Client: My target is an acyl carrier protein from Planctomycetota. The site is mostly helical, with some adjoining loop residues, and my binder is an antibody Fv.

Target: MASVLERVTEIVSEQLGVDKDKITPETSFVTDLGADSLDTVELVMELEEEFDINIPDDAAEKIQTVGQAVDFIEKGQGGE

Starting design: VH: QITLKESGPTLVKPTQTLTLTCTVSGFSLTSHRVHWIRQPPGKALEWLGVIWGDGRTYYNAAFMSRLTITKDNSKNQVVLTMNNMDPVDTATYYCARTAQLSRFLGYWGQGTLVTVSS VL: DIQMTQSPSSLSASVGDRVTITCKASQDIKYYLAWYQQKPGKAPKLLIYDASTRYTGVPDRFSGSGYGTDFTFTISSLQPEDIATYFCQQARKRPYTFGQGTKLEIK

Structure prediction before any mutation:
């Protein structure tokens, strides 16, 4: 089973059209990958679908890097 | 026990607005998203749209000009509104929730048949 | 939209037979494929998700395989209670789309 990091990286690569090899936990969606506000909304929705979670607006605002997304998802899975 | 149940009119006239209510139990509408799907008699299922825990929606583009999904968290109700009904909209309408950790629908209501006819 | 095409449309088999149903996507959906069982007048039941993972409580005679565009659903030993329509669904891209179904009957 692919790790949360691997699954998030795949989604980010596909949604933003960026090589997976250029994505690290430190990668910022906006400053490194050039995501606009629509890209960010769609990315959050895609992550919510993939991991069957809800990412509230206040949490979504704090998720600015790939690693932060992974951390949020892993905490929610632990509550499982 | 997680349950969903659709309710509303079973007969609607062409051009009228359909309103269906999905009443849920066993989970919170603030933390789980609910989908609407329909099935015309003898045909494939058609995905209509989804409403998220925070109220965001996403609609199938084929229906988005006539379709609204809303909810009332305190009443455990999700509401489908579809304007300008036509006989081709005759179908069984379902609400459904995703299986845990999945994009796929593990919990379905029983469905309600809506006939659109003069 | 991604089209899902199933074959066969209908199928008749004997108890104990191995039954195979296929589903083809019009574009790459990776493993984002589920199989459902639907009995007349009832809502669908999820059997297999993510192409090959059995849902909770689903008997192990039901299985799925595939990746990309070509997917297979198998009942290893058909039981009388398996009379139903079976269909696939993709969730790679919205709108989610469903196959037209395969009606399974027992001889």
């Amino acid at each position: 089973m692919a790790s949360v990091l691997e699954r998030v990286t795949e989604i980010v690569s596909e949604q933003l059209g960026v090589d997976k090899d250029k994505i690290t936990p430190e990668t910022s969606f906006v400053t490194d990958l050039g995501a606009d506000s629509l890209d960010t909304v769609e990315l959050v929705m895609e992550l919510e679908e993939e991991f069957d979670i809800n990412i509230p607006d206040d949490a979504a605002e704090k998720i600015q890097t790939v690693g932060q997304a992974v951390d949020f998802i892993e905490k929610g899975q632990g509550g499982e | 026990q997680i349950t969903l149940k659709e309710s509303g009119p079973t007969l609607v006239k062409p051009t009228q607005t359909l309103t269906l209510t999905c009443t849920v139990s066993g989970f919170s509408l603030t933390s789980h998203r609910v989908h609407w799907i329909r099935q015309p008699p003898g045909k494939a299922l058609e995905w209509l749209g989804v409403i998220w825990g925070d109220g965001r929606t996403y609609y199938n583009a084929a229906f988005m000009s006539r379709l609204t999904i809303t909810k009332d968290n305190s009443k455990n109700q999700v509401v489908l509104t579809m304007n300008n009904m036509d006989p081709v909209d005759t179908a069984t309408y379902y609400c459904a929730r995703t299986a845990q950790l999945s994009r796929f629908l593990g919990y379905w209501g029983q469905g309600t048949l809506v006939t659109v006819s003069s | 939209d991604i089209q899902m095409t199933q074959s066969p449309s209908s199928l008749s088999a004997s108890v104990g037979d191995r039954v195979t149903i296929t589903c083809k996507a019009s574009q790459d959906i990776k493993y984002y494929l589920a199989w459902y069982q639907q009995k007349p007048g009832k809502a669908p039941k999820l059997l297999i998700y993510d192409a090959s993972t059995r849902y909770t409580g689903v008997p192990d005679r039901f299985s799925g395989s595939g990746y990309g565009t070509d997917f297979t659903f198998t009942i290893s030993s058909l039981q009388p209670e398996d009379i139903a329509t079976y269909f696939c669904q993709q969730a790679r891209k919205r709108p989610y789309t469903f196959g037209q179904g395969t009606k399974l009957e027992i001889k």

Consultant: Every structure and outcome here is a computed picture of the interface, with no experiment behind it. Numbering runs sequentially along each chain rather than by an antibody scheme.

Client: The first round puts arginine in place of heavy-chain His32, which has no steady contact, and methionine in place of heavy-chain Leu101, which touches target Asp52 and Gln77.

Consultant: Predicted binding is stronger, making this the current lead. Arginine forms a salt bridge with target Asp52, while methionine rests against target Phe51 and Gln77, its backbone hydrogen-bonding to Arg7. Either change could be responsible.

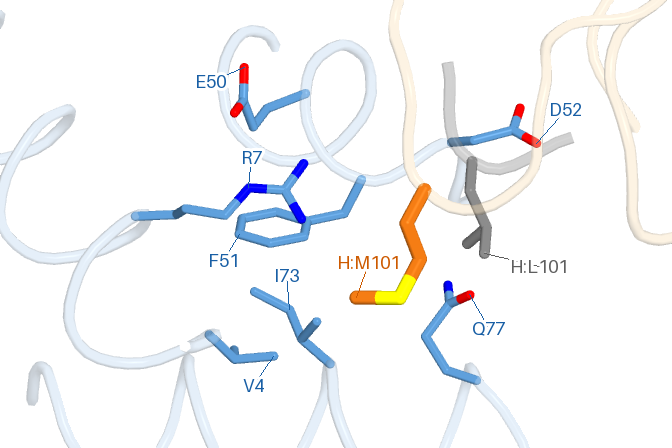
Methionine in place of heavy-chain Leu101 near target Phe51 and Gln77, with the old side chain gray, the new orange and target residues blue. Dashes in these pictures mark polar contacts in a single prediction; the description keeps to bonds found in a majority of the models.

Client: What about glutamine in place of heavy-chain Asp54, tyrosine in place of heavy-chain Arg103 and leucine in place of light-chain Tyr32? The arginine pairs with target Glu46 and Glu50; the others only graze the target.

Consultant: Predicted binding is far weaker, with no reliable pose. Tyrosine cannot replace those salt bridges, which may be why.

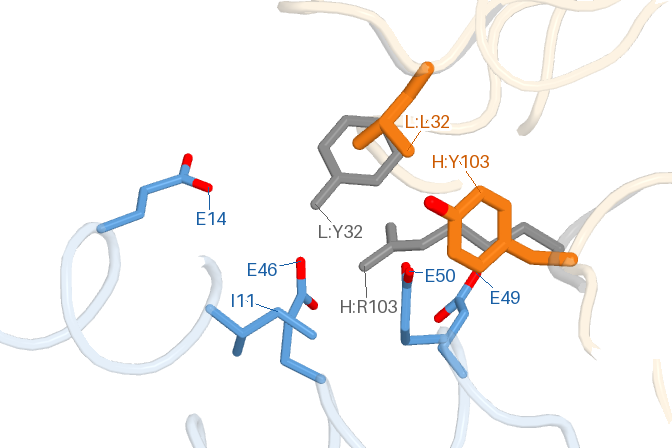
Heavy-chain Tyr103 and light-chain Leu32, overlaid on the earlier pose near target Glu46 and Glu50.

Client: Next, on the heavy chain: glutamate in place of Ser31, arginine in place of Trp52 and serine in place of Gln100. Only the tryptophan makes substantial contact, against target Glu48 and Glu49.

Consultant: Predicted binding is essentially unchanged, so the current lead stays. The arginine pairs with target Glu48, but heavy-chain Arg33 loses backbone hydrogen bonds to the target, perhaps cancelling the gain.

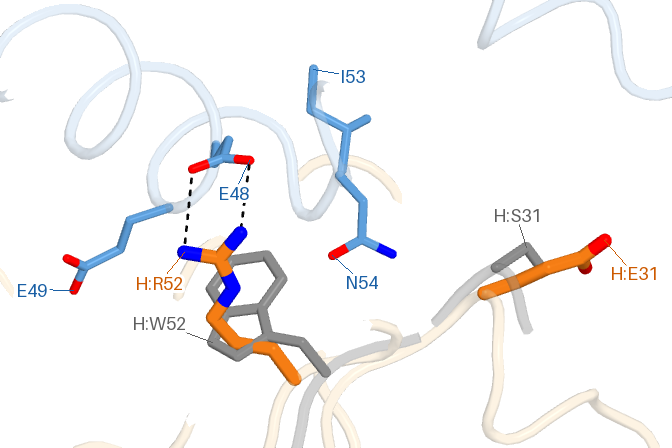
New heavy-chain Arg52 and Glu31, with target Glu48 and Asn54.

Client: And heavy-chain isoleucine in place of Thr57, serine in place of Gln100 and glycine in place of Met101? The methionine lies against target Phe51 and Gln77; the others touch little or nothing.

Consultant: The modelled interface holds about level, and nothing is kept. Glycine loses the packing but retains the backbone bond to target Arg7, suggesting the side chain is dispensable in this setting.

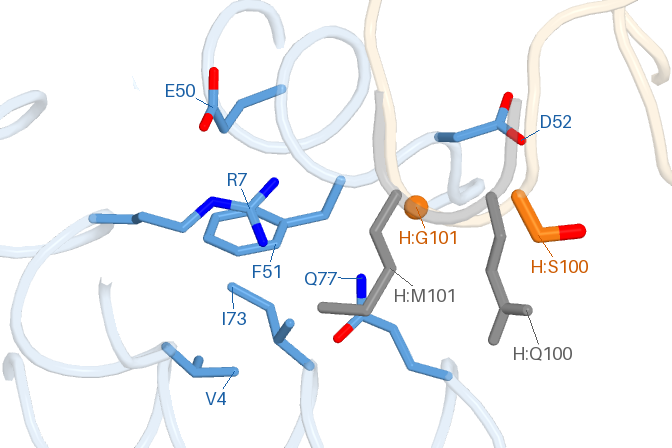
New heavy-chain Gly101 and Ser100, with target Arg7 and Phe51.

Client: Consider asparagine in place of heavy-chain Thr98, tyrosine in place of light-chain Arg94 and arginine in place of light-chain Tyr96. The threonine hydrogen-bonds to target Asp52; both light-chain residues engage target Glu49.

Consultant: The modelled interface improves, and all three carry forward. Asparagine sits against target Asp52. Target Glu49 takes a hydrogen bond from the new tyrosine and salt bridges from light-chain Arg96 and heavy-chain Arg33. Better charge pairing there may outweigh a bridge lost by heavy-chain Arg32.

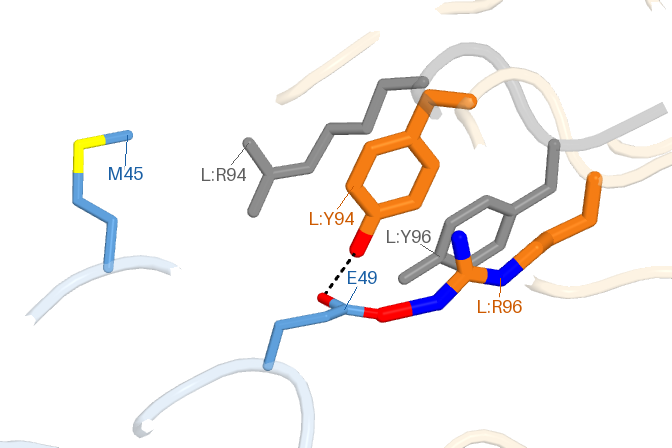
New light-chain Tyr94 and Arg96, with target Met45 and Glu49.

Client: What of glycine in place of both heavy-chain Met101, which meets target Phe51 and Gln77, and heavy-chain Ser102, which brushes target Glu50 and Asp52?

Consultant: Predicted binding is reduced. The backbone bond to target Arg7 survives, but the packing goes. Since heavy-chain Gly101 is tolerated earlier, adjacent glycines may leave the loop too flexible.

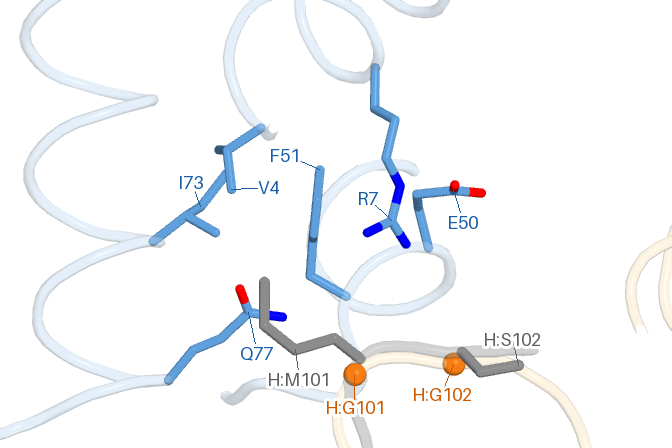
New heavy-chain Gly101 and Gly102, with target Phe51 and Gln77.

Client: Now heavy-chain glycine in place of Asp54, glutamate in place of Asn98 and leucine in place of Arg103. The originals respectively graze target Asn54, touch Asp52, and bridge to Glu46 and Glu50.

Consultant: This is far less likely to bind, by the model, and finds no convincing placement. Removing a positive charge while adding a negative one near target Asp52 plausibly spoils the charge match.

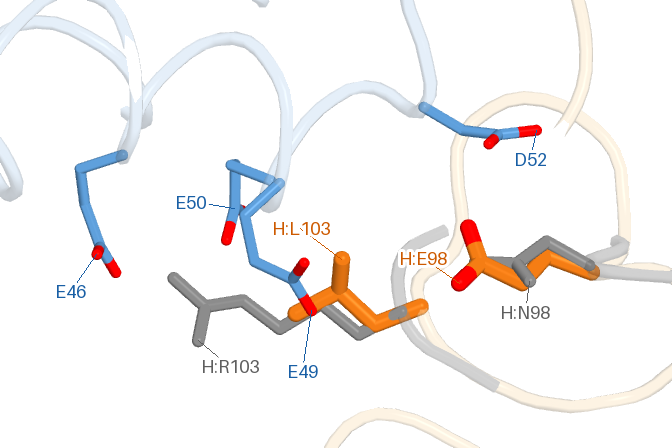
Heavy-chain Leu103 and Glu98, overlaid on the earlier pose near target Glu50 and Asp52.

Client: How about phenylalanine in place of heavy-chain Ser102, tryptophan in place of light-chain Tyr32 and glutamine in place of light-chain Arg92? The first two skim target Glu50; the arginine pairs with target Glu14.

Consultant: That is computed to be highly unfavorable, leaving the pose uncertain. Crowding by larger rings or the missing salt bridge could explain it.

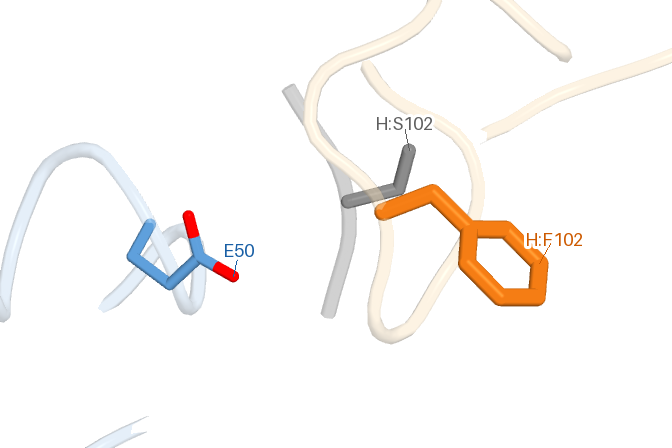
Heavy-chain Phe102, overlaid on the earlier pose near target Glu50.

Client: Next come lysine in place of heavy-chain Trp52, tyrosine in place of heavy-chain Met101 and asparagine in place of light-chain Arg96. On the target, tryptophan touches Glu48 and Glu49, methionine meets Phe51 and Gln77, and arginine bridges to Glu49.

Consultant: Predicted binding is much weaker, without a dependable pose. Losing the bridge is one suspect, altered packing another.

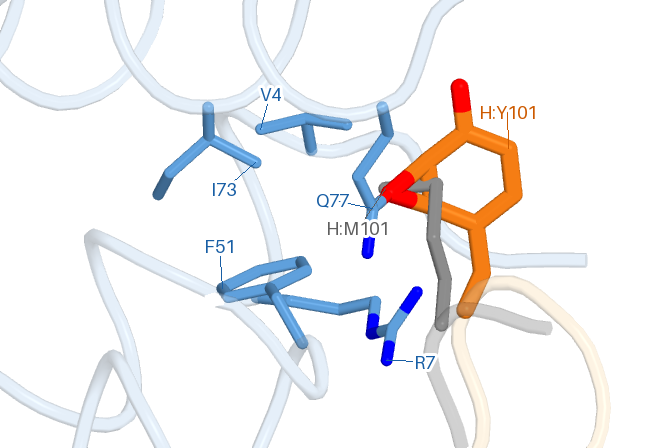
Tyrosine in place of heavy-chain Met101, with target Phe51 and Gln77.

Client: And glutamate in place of heavy-chain Ser31, serine in place of heavy-chain Gln100 and lysine in place of light-chain Tyr94? The first two brush target Asp52 and Gln77 respectively; the tyrosine hydrogen-bonds to target Glu49.

Consultant: Predicted binding is improved, and this becomes the current lead. Lysine forms a salt bridge with target Glu49, while the other two make little or no contact. The added charge there plausibly helps, though no round isolates it.

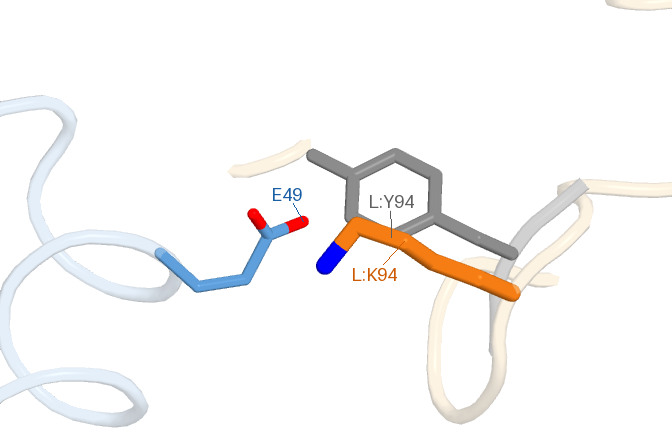
Lysine in place of light-chain Tyr94, with target Glu49.

Client: What about asparagine in place of heavy-chain Arg97, now paired with target Glu80, and lysine in place of light-chain Tyr31, which leans on target Glu10?

Consultant: The modelled interface deteriorates sharply. Neither replacement keeps those contacts. Heavy-chain Arg32 also loses its bridge to target Glu80, and light-chain Lys30 its bridge to target Glu10, so the damage seems to spread. The added lysine finds no steady partner.

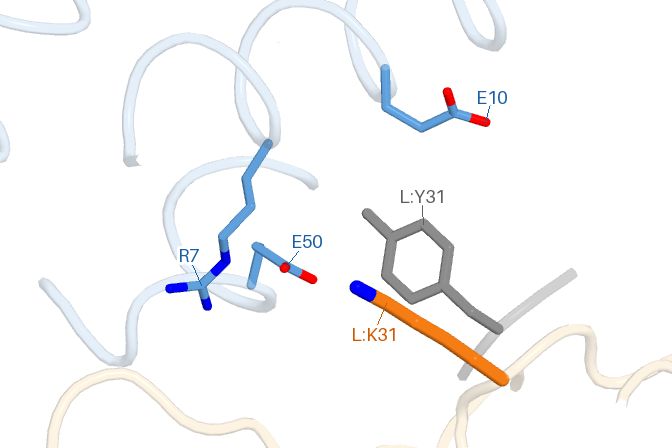
Lysine in place of light-chain Tyr31, with target Arg7 and Glu10.

Client: Consider asparagine in place of heavy-chain Arg103 and histidine in place of light-chain Arg96. Together those arginines pair with target Glu46, Glu49 and Glu50.

Consultant: Predicted binding is greatly reduced, and no clear pose emerges. Shorter, largely uncharged side chains probably cannot satisfy this glutamate cluster.

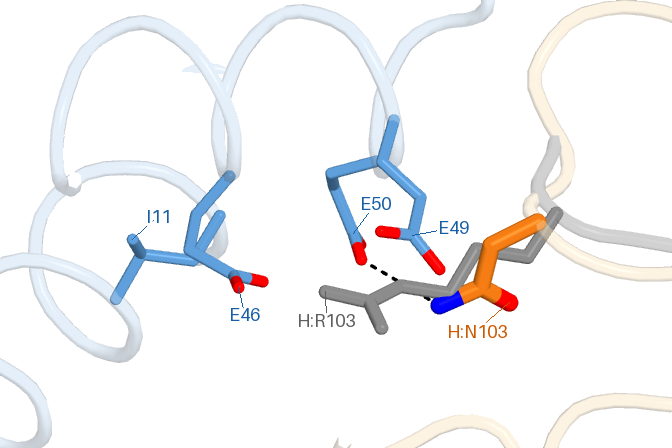
Asparagine in place of heavy-chain Arg103, with target Glu46 and Glu50.

Client: Now lysine in place of heavy-chain Ser102, glutamate in place of heavy-chain Arg103 and lysine in place of light-chain Tyr31. Serine makes glancing contacts, arginine bridges to target Glu46 and Glu50, and tyrosine touches target Glu10.

Consultant: By the model, this is much less likely to bind, and its placement is unresolved. The glutamate would face like charges, which the extra lysines apparently cannot offset.

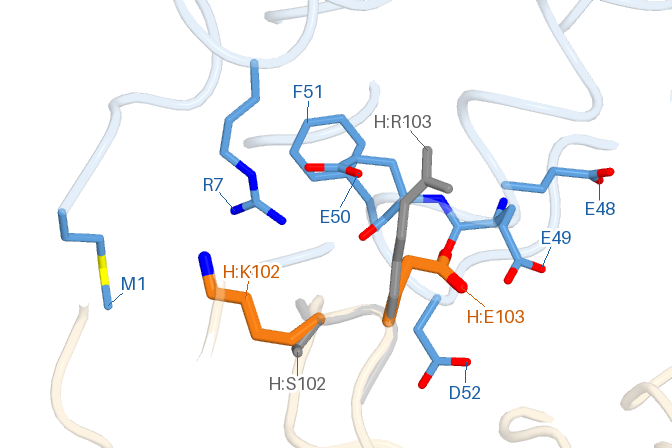
Heavy-chain Glu103 and Lys102, overlaid on the earlier pose near target Glu49 and Glu50.

Client: And arginine in place of both heavy-chain Trp52 and Asn98, which rest against target Glu48 and Asp52 respectively?

Consultant: The pair is computed to be very unfavorable, with no trustworthy pose. Heavy-chain Arg52 is tolerated earlier, so suspicion falls on heavy-chain Arg98, which may lack room despite its suitable charge.

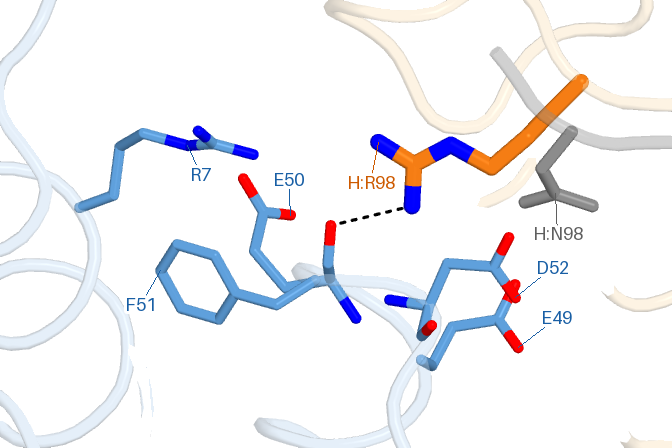
Arginine in place of heavy-chain Asn98, with target Phe51 and Asp52.

Client: What of threonine in place of heavy-chain Asn98, leucine in place of heavy-chain Met101 and lysine in place of light-chain Arg92? On the target, asparagine touches Asp52, methionine meets Phe51 and Gln77, and arginine pairs with Glu14.

Consultant: Predicted binding is far weaker. Threonine hydrogen-bonds to target Asp52 and lysine keeps the bridge, but leucine misses target Phe51 and heavy-chain Arg32 loses target Glu80. These differences do not fully explain so large a drop.

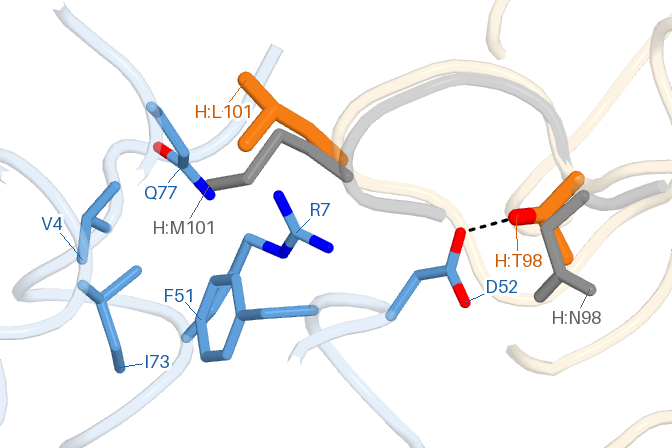
New heavy-chain Leu101 and Thr98, with target Phe51 and Asp52.

Client: How about asparagine in place of heavy-chain Arg32, which pairs with target Glu80, and tryptophan in place of heavy-chain Met101, against target Phe51 and Gln77?

Consultant: The modelled interface deteriorates. Asparagine only grazes target Asp52, and tryptophan reaches target Gln77 and Glu80 but not Phe51. Either the lost bridge or the shifted packing may matter.

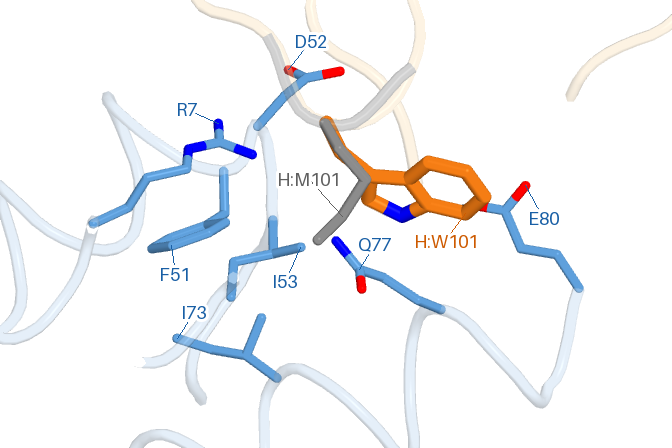
Tryptophan in place of heavy-chain Met101, with target Phe51, Gln77 and Glu80.

Client: Next, heavy-chain leucine in place of Arg32, proline in place of Arg33 and glycine in place of Arg97. The first and third bridge to target Glu80, the second to target Glu49 and Asp52.

Consultant: Predicted binding is sharply reduced, with no settled pose. Stripping away those charges is the likely cause, and proline may also distort the loop.

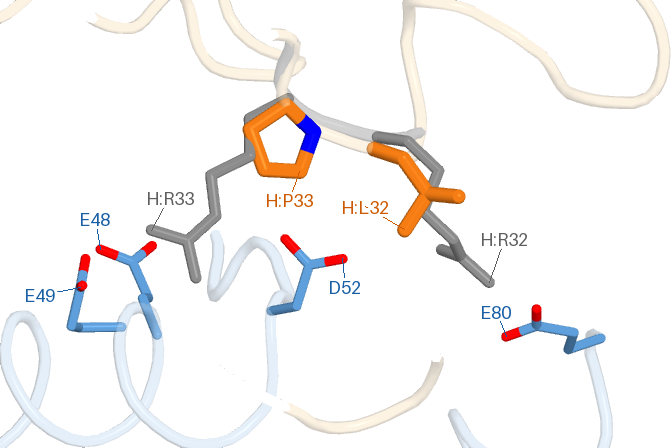
Heavy-chain Pro33 and Leu32, overlaid on the earlier pose near target Glu49, Asp52 and Glu80.

Client: And tyrosine in place of heavy-chain Arg33, which pairs with target Glu49 and Asp52, plus phenylalanine in place of heavy-chain Trp52, which touches target Glu48?

Consultant: The model finds this far less likely to bind and cannot place it reliably. The arginine's lost bridges seem the likelier cause, though the smaller ring may contribute.

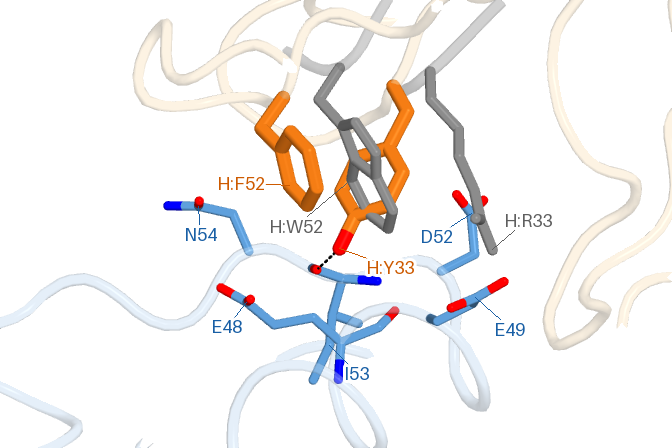
New heavy-chain Tyr33 and Phe52, with target Glu48, Glu49 and Asp52.

Client: Which design comes out best?

Consultant: The one from round ten, carrying heavy-chain Glu31, Arg32, Asn98, Ser100 and Met101 with light-chain Lys94 and Arg96. Its predicted binding is far stronger than the starting design's, though confidence in its interface is moderate.

Final design: VH: QITLKESGPTLVKPTQTLTLTCTVSGFSLTERRVHWIRQPPGKALEWLGVIWGDGRTYYNAAFMSRLTITKDNSKNQVVLTMNNMDPVDTATYYCARNASMSRFLGYWGQGTLVTVSS VL: DIQMTQSPSSLSASVGDRVTITCKASQDIKYYLAWYQQKPGKAPKLLIYDASTRYTGVPDRFSGSGYGTDFTFTISSLQPEDIATYFCQQARKKPRTFGQGTKLEIK

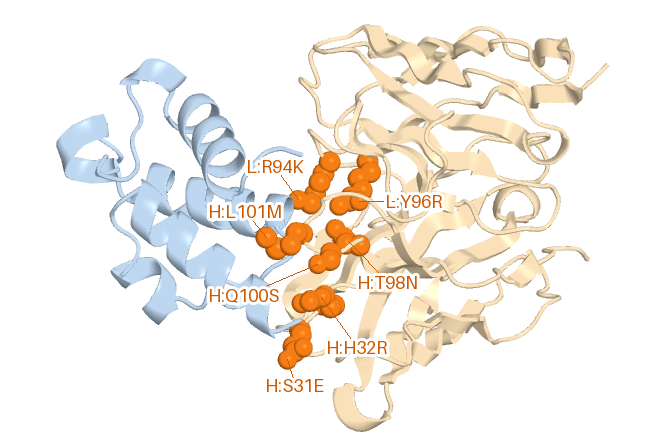
The final complex, with the target pale blue, the binder pale orange and side chains that differ from the start as orange spheres.

Client: So what does this target want from a binder?

Consultant: The predictions favor well-placed positive side chains facing its acidic surface. Heavy-chain Arg103 meets target Glu46 and Glu50, and every variant replacing it fares far worse, always alongside other changes. Heavy-chain Arg33 and light-chain Lys94 and Arg96 surround target Glu49. Heavy-chain Arg32 and Arg97 hold target Glu80, heavy-chain Arg56 holds target Glu48, and light-chain Lys30 and Arg92 together cover target Glu10 and Glu14.

For packing, they favor flexible, hydrophobic heavy-chain Met101 against target Phe51 and Gln77, although glycine is tolerated once. Compact heavy-chain Asn98 fits beside target Asp52, and aromatic light-chain Tyr31 against target Glu10. They disfavor leaving the target's acids unpaired, facing them with more acids, putting consecutive glycines in the third heavy-chain loop, and adding bulk or positive charge without room or a partner.